# Substitutions in an antibody Fv designed against a HicB-like antitoxin

The target is a HicB-like antitoxin domain-containing protein from Hyphomicrobiales.

Target sequence: MEYTYQAKLESDPDGGFIVTFPDVPEAITAGENRAEALENAVEALGLALRSYPMRGLPLPMPQQYKDLVEVTVDAWNALKLAVVEAFNEANITKTELAHRLGKKETEARRILDPNYPTKLQTLEQALSVLGKQVVITIKDAA

Starting Fv, each chain numbered sequentially: VH: QITLKESGPTLVKPTQTLTLTCTVSGFSLSSFFIHWIRQPPGKALEWLGVILSAIRKLYNAAFMSRLTITKDNSKNQVVLTMNNMDPVDTATYYCARAYSLGRPPDYWGQGTLVTVSS VL: DIQMTQSPSSLSASVGDRVTITCKASQDVALFLAWYQQKPGKAPKLLIYDTYSRFTGVPDRFSGSGYGTDFTFTISSLQPEDIATYFCQQSIGGKPTFGQGTKLEIK

A model of the two together, with the target as the first chain:
Amino acid sequence: MEYTYQAKLESDPDGGFIVTFPDVPEAITAGENRAEALENAVEALGLALRSYPMRGLPLPMPQQYKDLVEVTVDAWNALKLAVVEAFNEANITKTELAHRLGKKETEARRILDPNYPTKLQTLEQALSVLGKQVVITIKDAA
Amino acid sequence: QITLKESGPTLVKPTQTLTLTCTVSGFSLSSFFIHWIRQPPGKALEWLGVILSAIRKLYNAAFMSRLTITKDNSKNQVVLTMNNMDPVDTATYYCARAYSLGRPPDYWGQGTLVTVSS
Amino acid sequence: DIQMTQSPSSLSASVGDRVTITCKASQDVALFLAWYQQKPGKAPKLLIYDTYSRFTGVPDRFSGSGYGTDFTFTISSLQPEDIATYFCQQSIGGKPTFGQGTKLEIK
């Protein structure tokens, strides 16, 4: 699972940049310079993508576009999205997830809440009990 | 401290042009979008428009023929211009910021009451 | 434009009561629904965004729920400082529209 989408950076004549995502229309942000705009785009993309499981929708399919920039969500958003996707694939109840984790159902609900700030270690544990192994790949920045 | 403050005339005669300035501090206008929203006395909030960039703006269709929003990032100012004011345009006018187009406005100015009467 | 209809238009409750306000959208807005508090003479303050996420500094007695067209805002235990008008707002597609407001008073 890799949460990477292409972004269009549009320079503003009054200074700064606007960032849009052709495949994720909810993700629109800005920045004073290219670096800030792309940094804000990581966060805006993560926010927009987390809205899809809350709406009961699959994540948008990333397409390839000419001359656009790739943006990947941060590690926390990637793990959170992966937990929610893995839970949906497992077709189990929140109570069963809580049982596998040795936790209360309220904690399982928080883990599955796309907006709750679950700790990274807890997200990794949730993926493990859902039958997923986390593999981290580090690439050079574009 | 994030702040927005609306300034401009509080009394405008019918047919005149209203110009309001939103001055911001604690954040960069290059990093956020600015909405203009008004509230007639005792009525619901009514969205007027949002400025995304110097060349990208969205306006409420009901006002777009007489509404202009501009910004100057170096002055930390966003300006609303509304032509041909009418007594029904009497309202408190707010500017508010948003992090992205999918987010609701989070920080609002105090608002300024504009009365349109002869 | 997406019309937002709130119910009730006003209500009175006692300190400690559970208060519920509803909001209905004319079209599906998924989870792009916010709740604001506006005290007399003051600007709106964002309480809830994305249907149920509390904004920074908002007490946990304020909560939201719903999906699509039917949304609920709840104050679990009413406090004296909660006297205000409450508005829902949708922001799908970046063109917000607002409910007409619910005026909340303490008995």

All structures and binding effects described here are computed predictions, not experimental measurements.

## 1. Heavy Ala54 to Asn

Changing heavy Ala54 to Asn in CDR-H2 is disfavored by the calculation. The alanine backbone hydrogen-bonds to target Asp12, but the variant cannot be placed reliably, so the cause is unclear. The starting design remains the parent sequence.

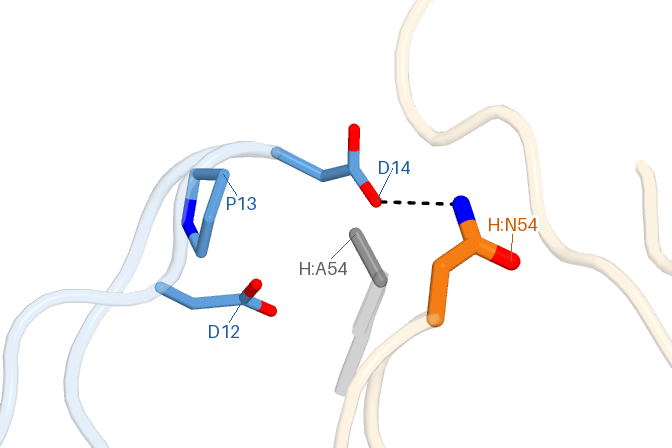
Heavy Ala54 (gray) to Asn (orange), beside target Asp12, Pro13 and Asp14 (blue). In every panel, a dashed line is a polar contact in that particular model; the text follows the consensus of the predictions, so the two can differ.

## 2. Heavy Phe33 to Trp

The modelled interaction gets weaker on changing heavy Phe33 to Trp in CDR-H1. The phenyl ring rests against target Ile28, Thr29 and Ala30. A larger indole may not fit there, although the variant's geometry is uncertain.

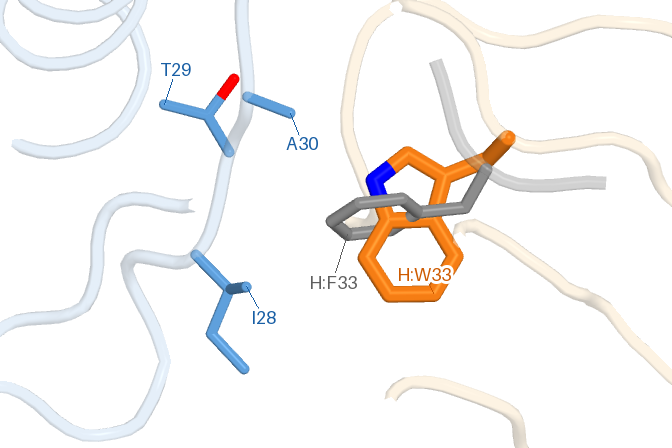
Heavy Phe33 to Trp, with target Ile28, Thr29 and Ala30.

## 3. Heavy Ser53 to Tyr and Arg103 to Val

Heavy Ser53 to Tyr (CDR-H2) with heavy Arg103 to Val (CDR-H3) is disfavored by the calculation. In the parent sequence, the serine lies against target Asp12 and Ile18, and the arginine against target Leu47. Tyrosine could crowd its site or valine fall short, but no dependable structure separates these possibilities.

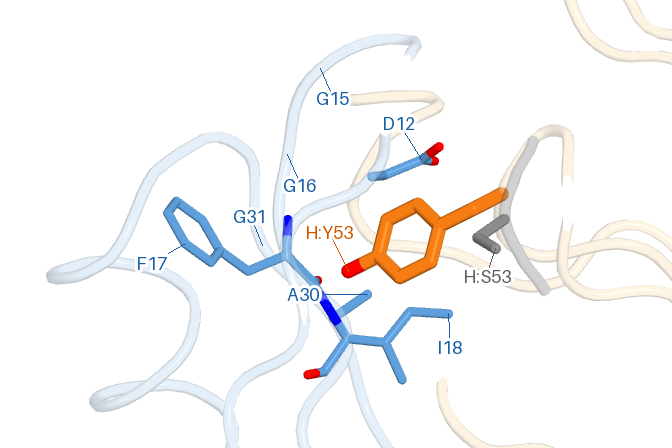
Heavy Ser53 to Tyr, overlaid on the parent pose near target Asp12 and Ile18.

## 4. Heavy Phe33 to Trp and light Tyr52 to Met

Combining heavy Phe33 to Trp with light Tyr52 to Met (CDR-L2) weakens the modelled interaction. The tyrosine contacts target Met54 and hydrogen-bonds to target Asp113; the new contacts are unresolved. Since the tryptophan is unfavorable alone, methionine need not be responsible.

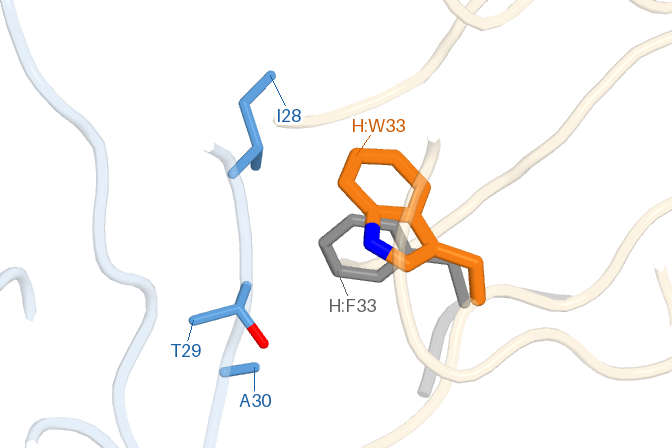
The heavy Phe33 to Trp substitution beside target Ile28, Thr29 and Ala30.

## 5. Heavy Ser30 to Asp and light Asp50 to Asn

The calculation disfavors heavy Ser30 to Asp (CDR-H1) paired with light Asp50 to Asn (CDR-L2). The serine shares a backbone hydrogen bond with target Gly31 and touches target Glu32, while light Asp50 only grazes target Leu47 and Asn115. Repulsion between the new carboxylate and that glutamate is plausible, but the pose is uncertain and neither substitution is isolated.

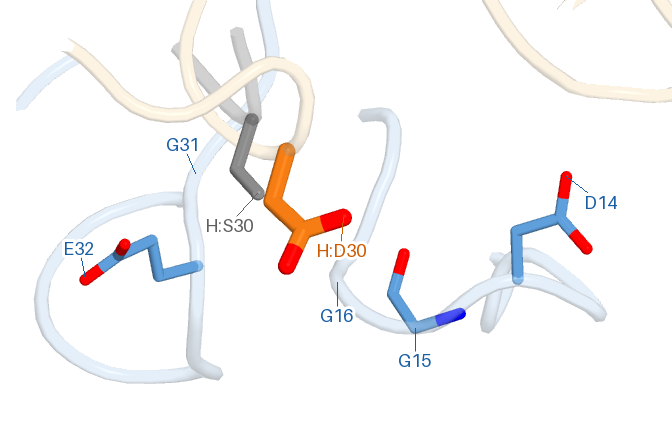
Heavy Ser30 to Asp, near target Gly31 and Glu32.

## 6. Heavy Ala54 to His

Heavy Ala54 to His leaves the modelled interaction essentially unchanged and is not retained. The backbone bond to target Asp12 survives. Elsewhere, light Asp28 gains contact with target Arg55, while heavy Asn73 loses its hydrogen bond to target Gly15. Tolerance of histidine suggests that size alone does not explain the asparagine result.

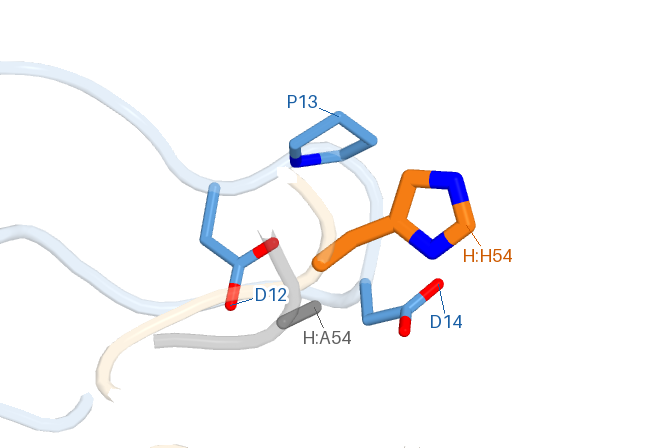
Heavy Ala54 to His, with target Asp12, Pro13 and Asp14.

## 7. Light Tyr52 to Glu and Ser53 to Tyr

The calculation is largely indifferent to light Tyr52 to Glu with light Ser53 to Tyr, so the parent sequence stands. This CDR-L2 pair replaces the ring that meets target Met54 and Asp113 and a serine that skims target Asn115. The new arrangement is uncertain, but the original tyrosine may be dispensable.

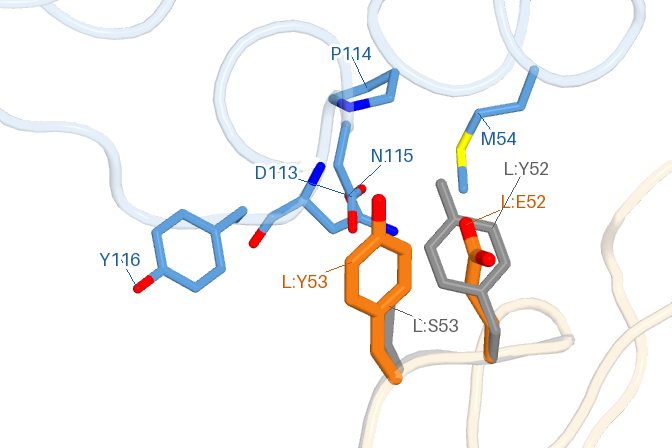
Light Tyr52 to Glu and Ser53 to Tyr, overlaid on the parent pose near target Met54, Asp113 and Asn115.

## 8. Heavy Ile55 to Asp and Leu101 to Tyr

Heavy Ile55 to Asp (CDR-H2) with heavy Leu101 to Tyr (CDR-H3) makes little computed difference, and neither is kept. The isoleucine touches target Pro13; the leucine lies against target Ile28 and pairs with its backbone. Such pairing could survive a side-chain change, though the variant is too poorly defined to tell.

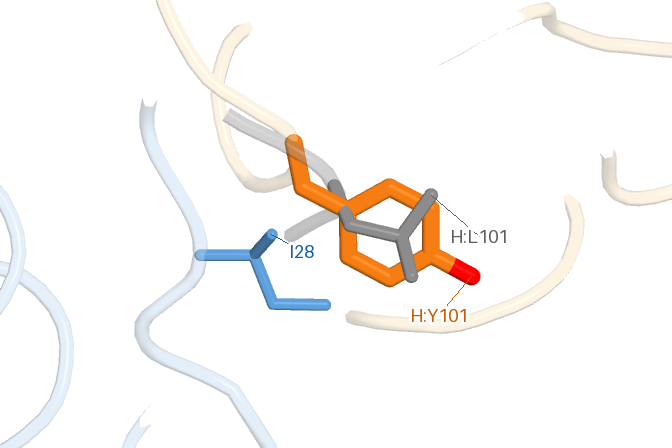
Heavy Leu101 to Tyr, beside target Ile28.

## 9. Heavy Gly102 to Leu

With heavy Gly102 to Leu in CDR-H3, the modelled interaction gets much stronger. Glycine scarcely reaches target Glu26, whereas leucine fits against it and the target's helical Leu47 and Ala48, probably filling a partly hydrophobic gap. Light Ala30 also gains contact with target Ser51, and light Leu31 with target Leu47 and Arg50. This variant becomes the parent sequence.

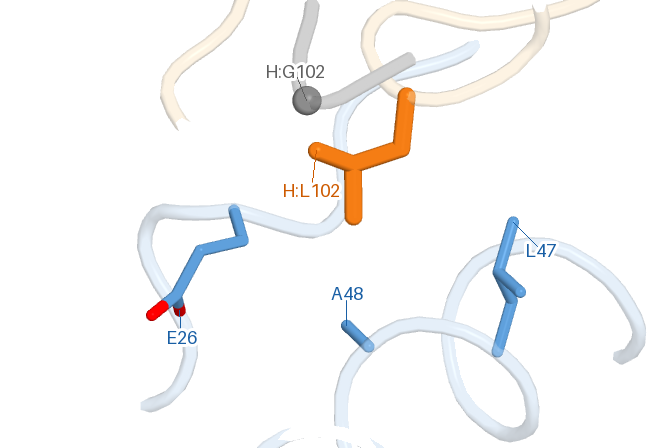
Heavy Gly102 to Leu, with target Glu26, Leu47 and Ala48.

## 10. Heavy Ala54 to Tyr and light Leu31 to Tyr

Heavy Ala54 to Tyr with light Leu31 to Tyr (CDR-L1) is disfavored by the calculation. The heavy tyrosine keeps alanine's contacts and adds target Asp14. The light tyrosine keeps target Leu47, Arg50 and Asn115, adds Ser51 and Met54, and hydrogen-bonds to the Leu47 backbone. These broader contacts do not explain the decline.

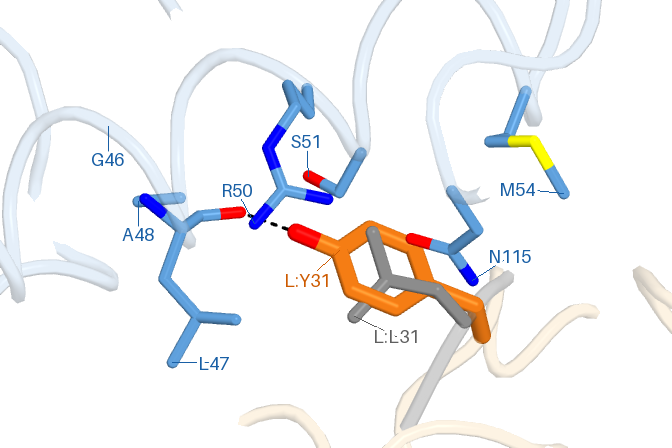
Light Leu31 to Tyr, among target Leu47, Arg50, Ser51, Met54 and Asn115.

## 11. Heavy Arg56 to Asn

Shortening heavy Arg56 to Asn in CDR-H2 weakens the modelled interaction. Arginine forms a salt bridge with target Glu10, which the neutral asparagine hardly reaches. Losing this charge pair is the likely cause, although light Leu31 and Tyr52 also lose contacts.

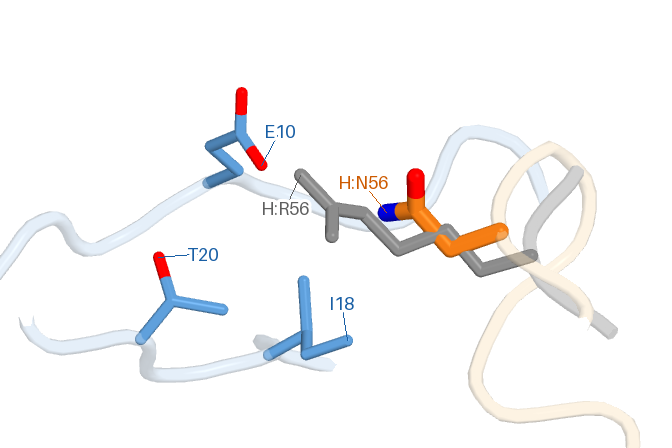
Heavy Arg56 to Asn, with target Glu10, Ile18 and Thr20.

## 12. Heavy Ser31 to Tyr and Tyr99 to Lys

The calculation disfavors heavy Ser31 to Tyr (CDR-H1) together with heavy Tyr99 to Lys (CDR-H3). The first trades hydrogen bonds to target Glu36 and the Glu32 backbone for packing. The second keeps a backbone bond to target Thr29 but exchanges packing and hydrogen bonds at target Asn40 and Glu43 for a Glu43 salt bridge. The gains apparently fail to repay the losses, though either substitution could be responsible.

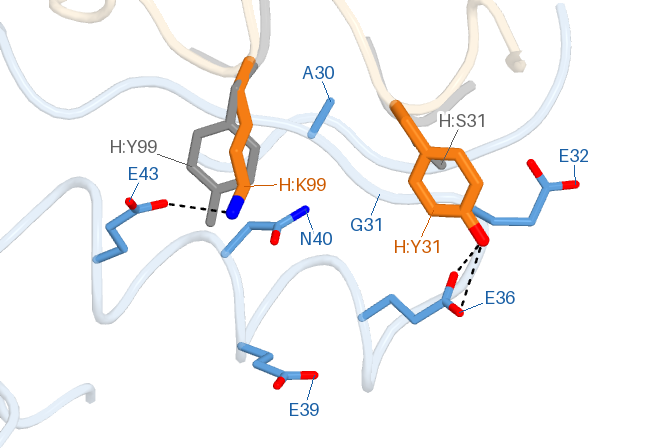
Heavy Ser31 to Tyr and Tyr99 to Lys, near target Glu32, Glu36, Asn40 and Glu43.

## 13. Heavy Arg103 to Tyr

The modelled interaction gets weaker with heavy Arg103 to Tyr. In the current parent sequence, arginine forms a salt bridge with target Glu43 and leans on target Leu47. Tyrosine makes no lasting target contact, suggesting that this site needs a long, positively charged side chain.

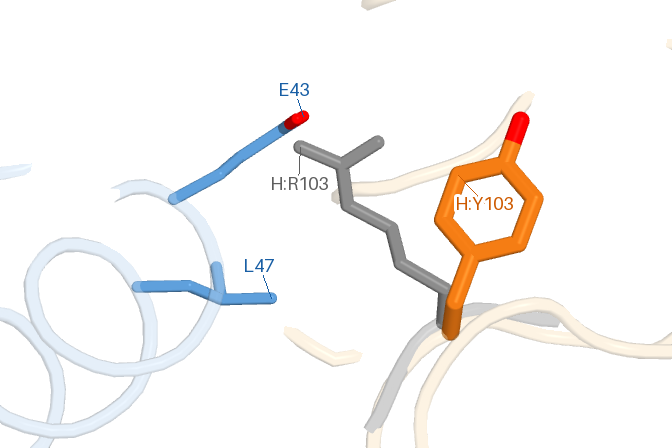
Heavy Arg103 to Tyr, with target Glu43 and Leu47.

## 14. Heavy Ser30 to Asn and light Phe32 to Leu

Heavy Ser30 to Asn with light Phe32 to Leu (CDR-L1) is about neutral in the calculation and is not adopted. Asparagine adds contact with target Gly15 and Gly16 and a hydrogen bond to target Glu32. Leucine largely gives up the phenyl ring's contact with target Leu47 and Ser51, so the effects may cancel.

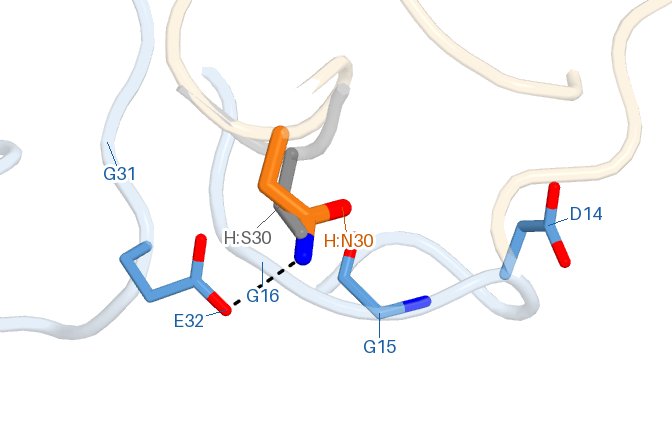
Heavy Ser30 to Asn, near target Gly15, Gly16, Gly31 and Glu32.

## 15. Heavy Ser30 to Ala and light Tyr52 to Thr

Heavy Ser30 to Ala with light Tyr52 to Thr is strongly favored by the calculation, and both enter the parent sequence. Alanine still touches target Glu32 but loses the backbone bond to target Gly31. Threonine abandons target Asp113, Tyr116 and Pro117 and only brushes Asn115, while light Asp50 gains a backbone hydrogen bond to that asparagine. Removing the ring may let CDR-L2 settle differently, but the contacts do not explain so large a gain, and neither substitution can be credited alone.

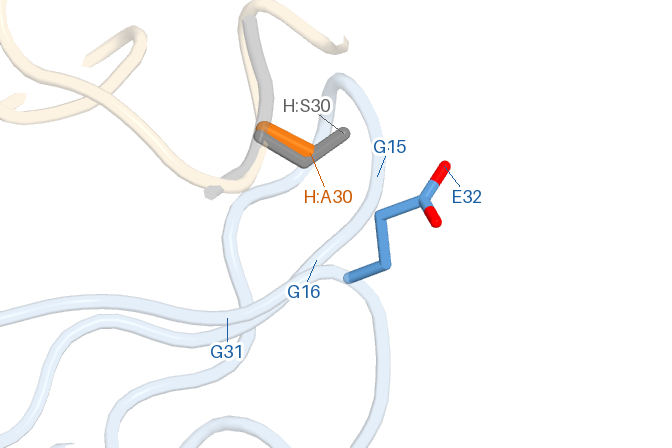
Heavy Ser30 to Ala, with target Gly15, Gly16, Gly31 and Glu32.

## 16. Light Ile92 to Asp

Changing light Ile92 to Asp in CDR-L3 strengthens the modelled interaction, and the substitution is kept. Isoleucine merely rests against target Arg55, whereas aspartate forms a salt bridge with it, probably a better match for its positive charge. Light Asp28 now pairs with the same arginine, and heavy Leu101 gains contact with target Glu26.

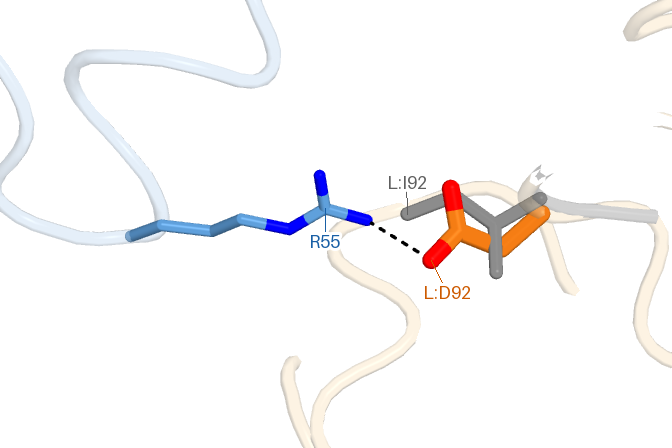
Light Ile92 to Asp, beside target Arg55.

## The resulting design and the target's preferences

The best design carries heavy Ser30 to Ala, heavy Gly102 to Leu, light Tyr52 to Thr and light Ile92 to Asp. Its modelled interaction is much stronger than that of the start, and its interface is confidently predicted.

Final sequence: VH: QITLKESGPTLVKPTQTLTLTCTVSGFSLASFFIHWIRQPPGKALEWLGVILSAIRKLYNAAFMSRLTITKDNSKNQVVLTMNNMDPVDTATYYCARAYSLLRPPDYWGQGTLVTVSS VL: DIQMTQSPSSLSASVGDRVTITCKASQDVALFLAWYQQKPGKAPKLLIYDTTSRFTGVPDRFSGSGYGTDFTFTISSLQPEDIATYFCQQSDGGKPTFGQGTKLEIK

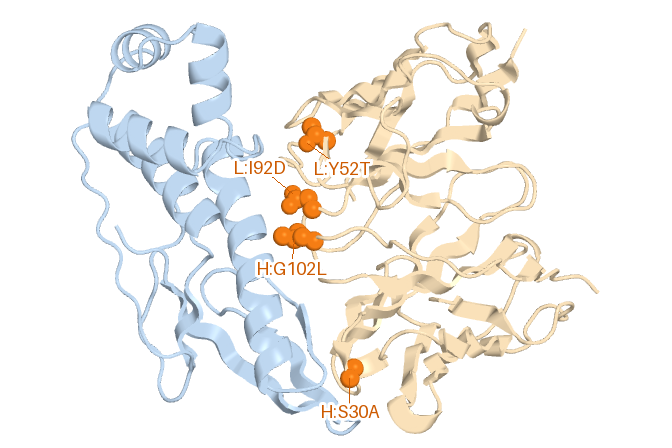
The final complex, with the target pale blue, the Fv pale orange and substituted side chains as orange spheres.

The predictions favor a hydrophobic center: heavy Phe33 and Leu101 around target Ile28, heavy Leu102 against target Glu26 and Ala48, and light Leu31 and Phe32 on the helix bearing target Leu47. Around it they favor complementary charges, with heavy Arg56 facing target Glu10, heavy Arg103 facing target Glu43, and light Asp28 and Asp92 facing target Arg55. Heavy Ser31 and Tyr99 supply hydrogen bonds, while the untested framework residues heavy Lys71 and Asn73 engage the loop around target Asp14. Small side chains at heavy 30 and light 52 are favored as a pair.

The calculations argue against enlarging heavy Phe33 to Trp, placing asparagine at heavy 54, leaving glycine at heavy 102 or giving up either arginine salt bridge. They also caution against adding tyrosines simply to widen the interface, since more contact need not mean stronger predicted binding.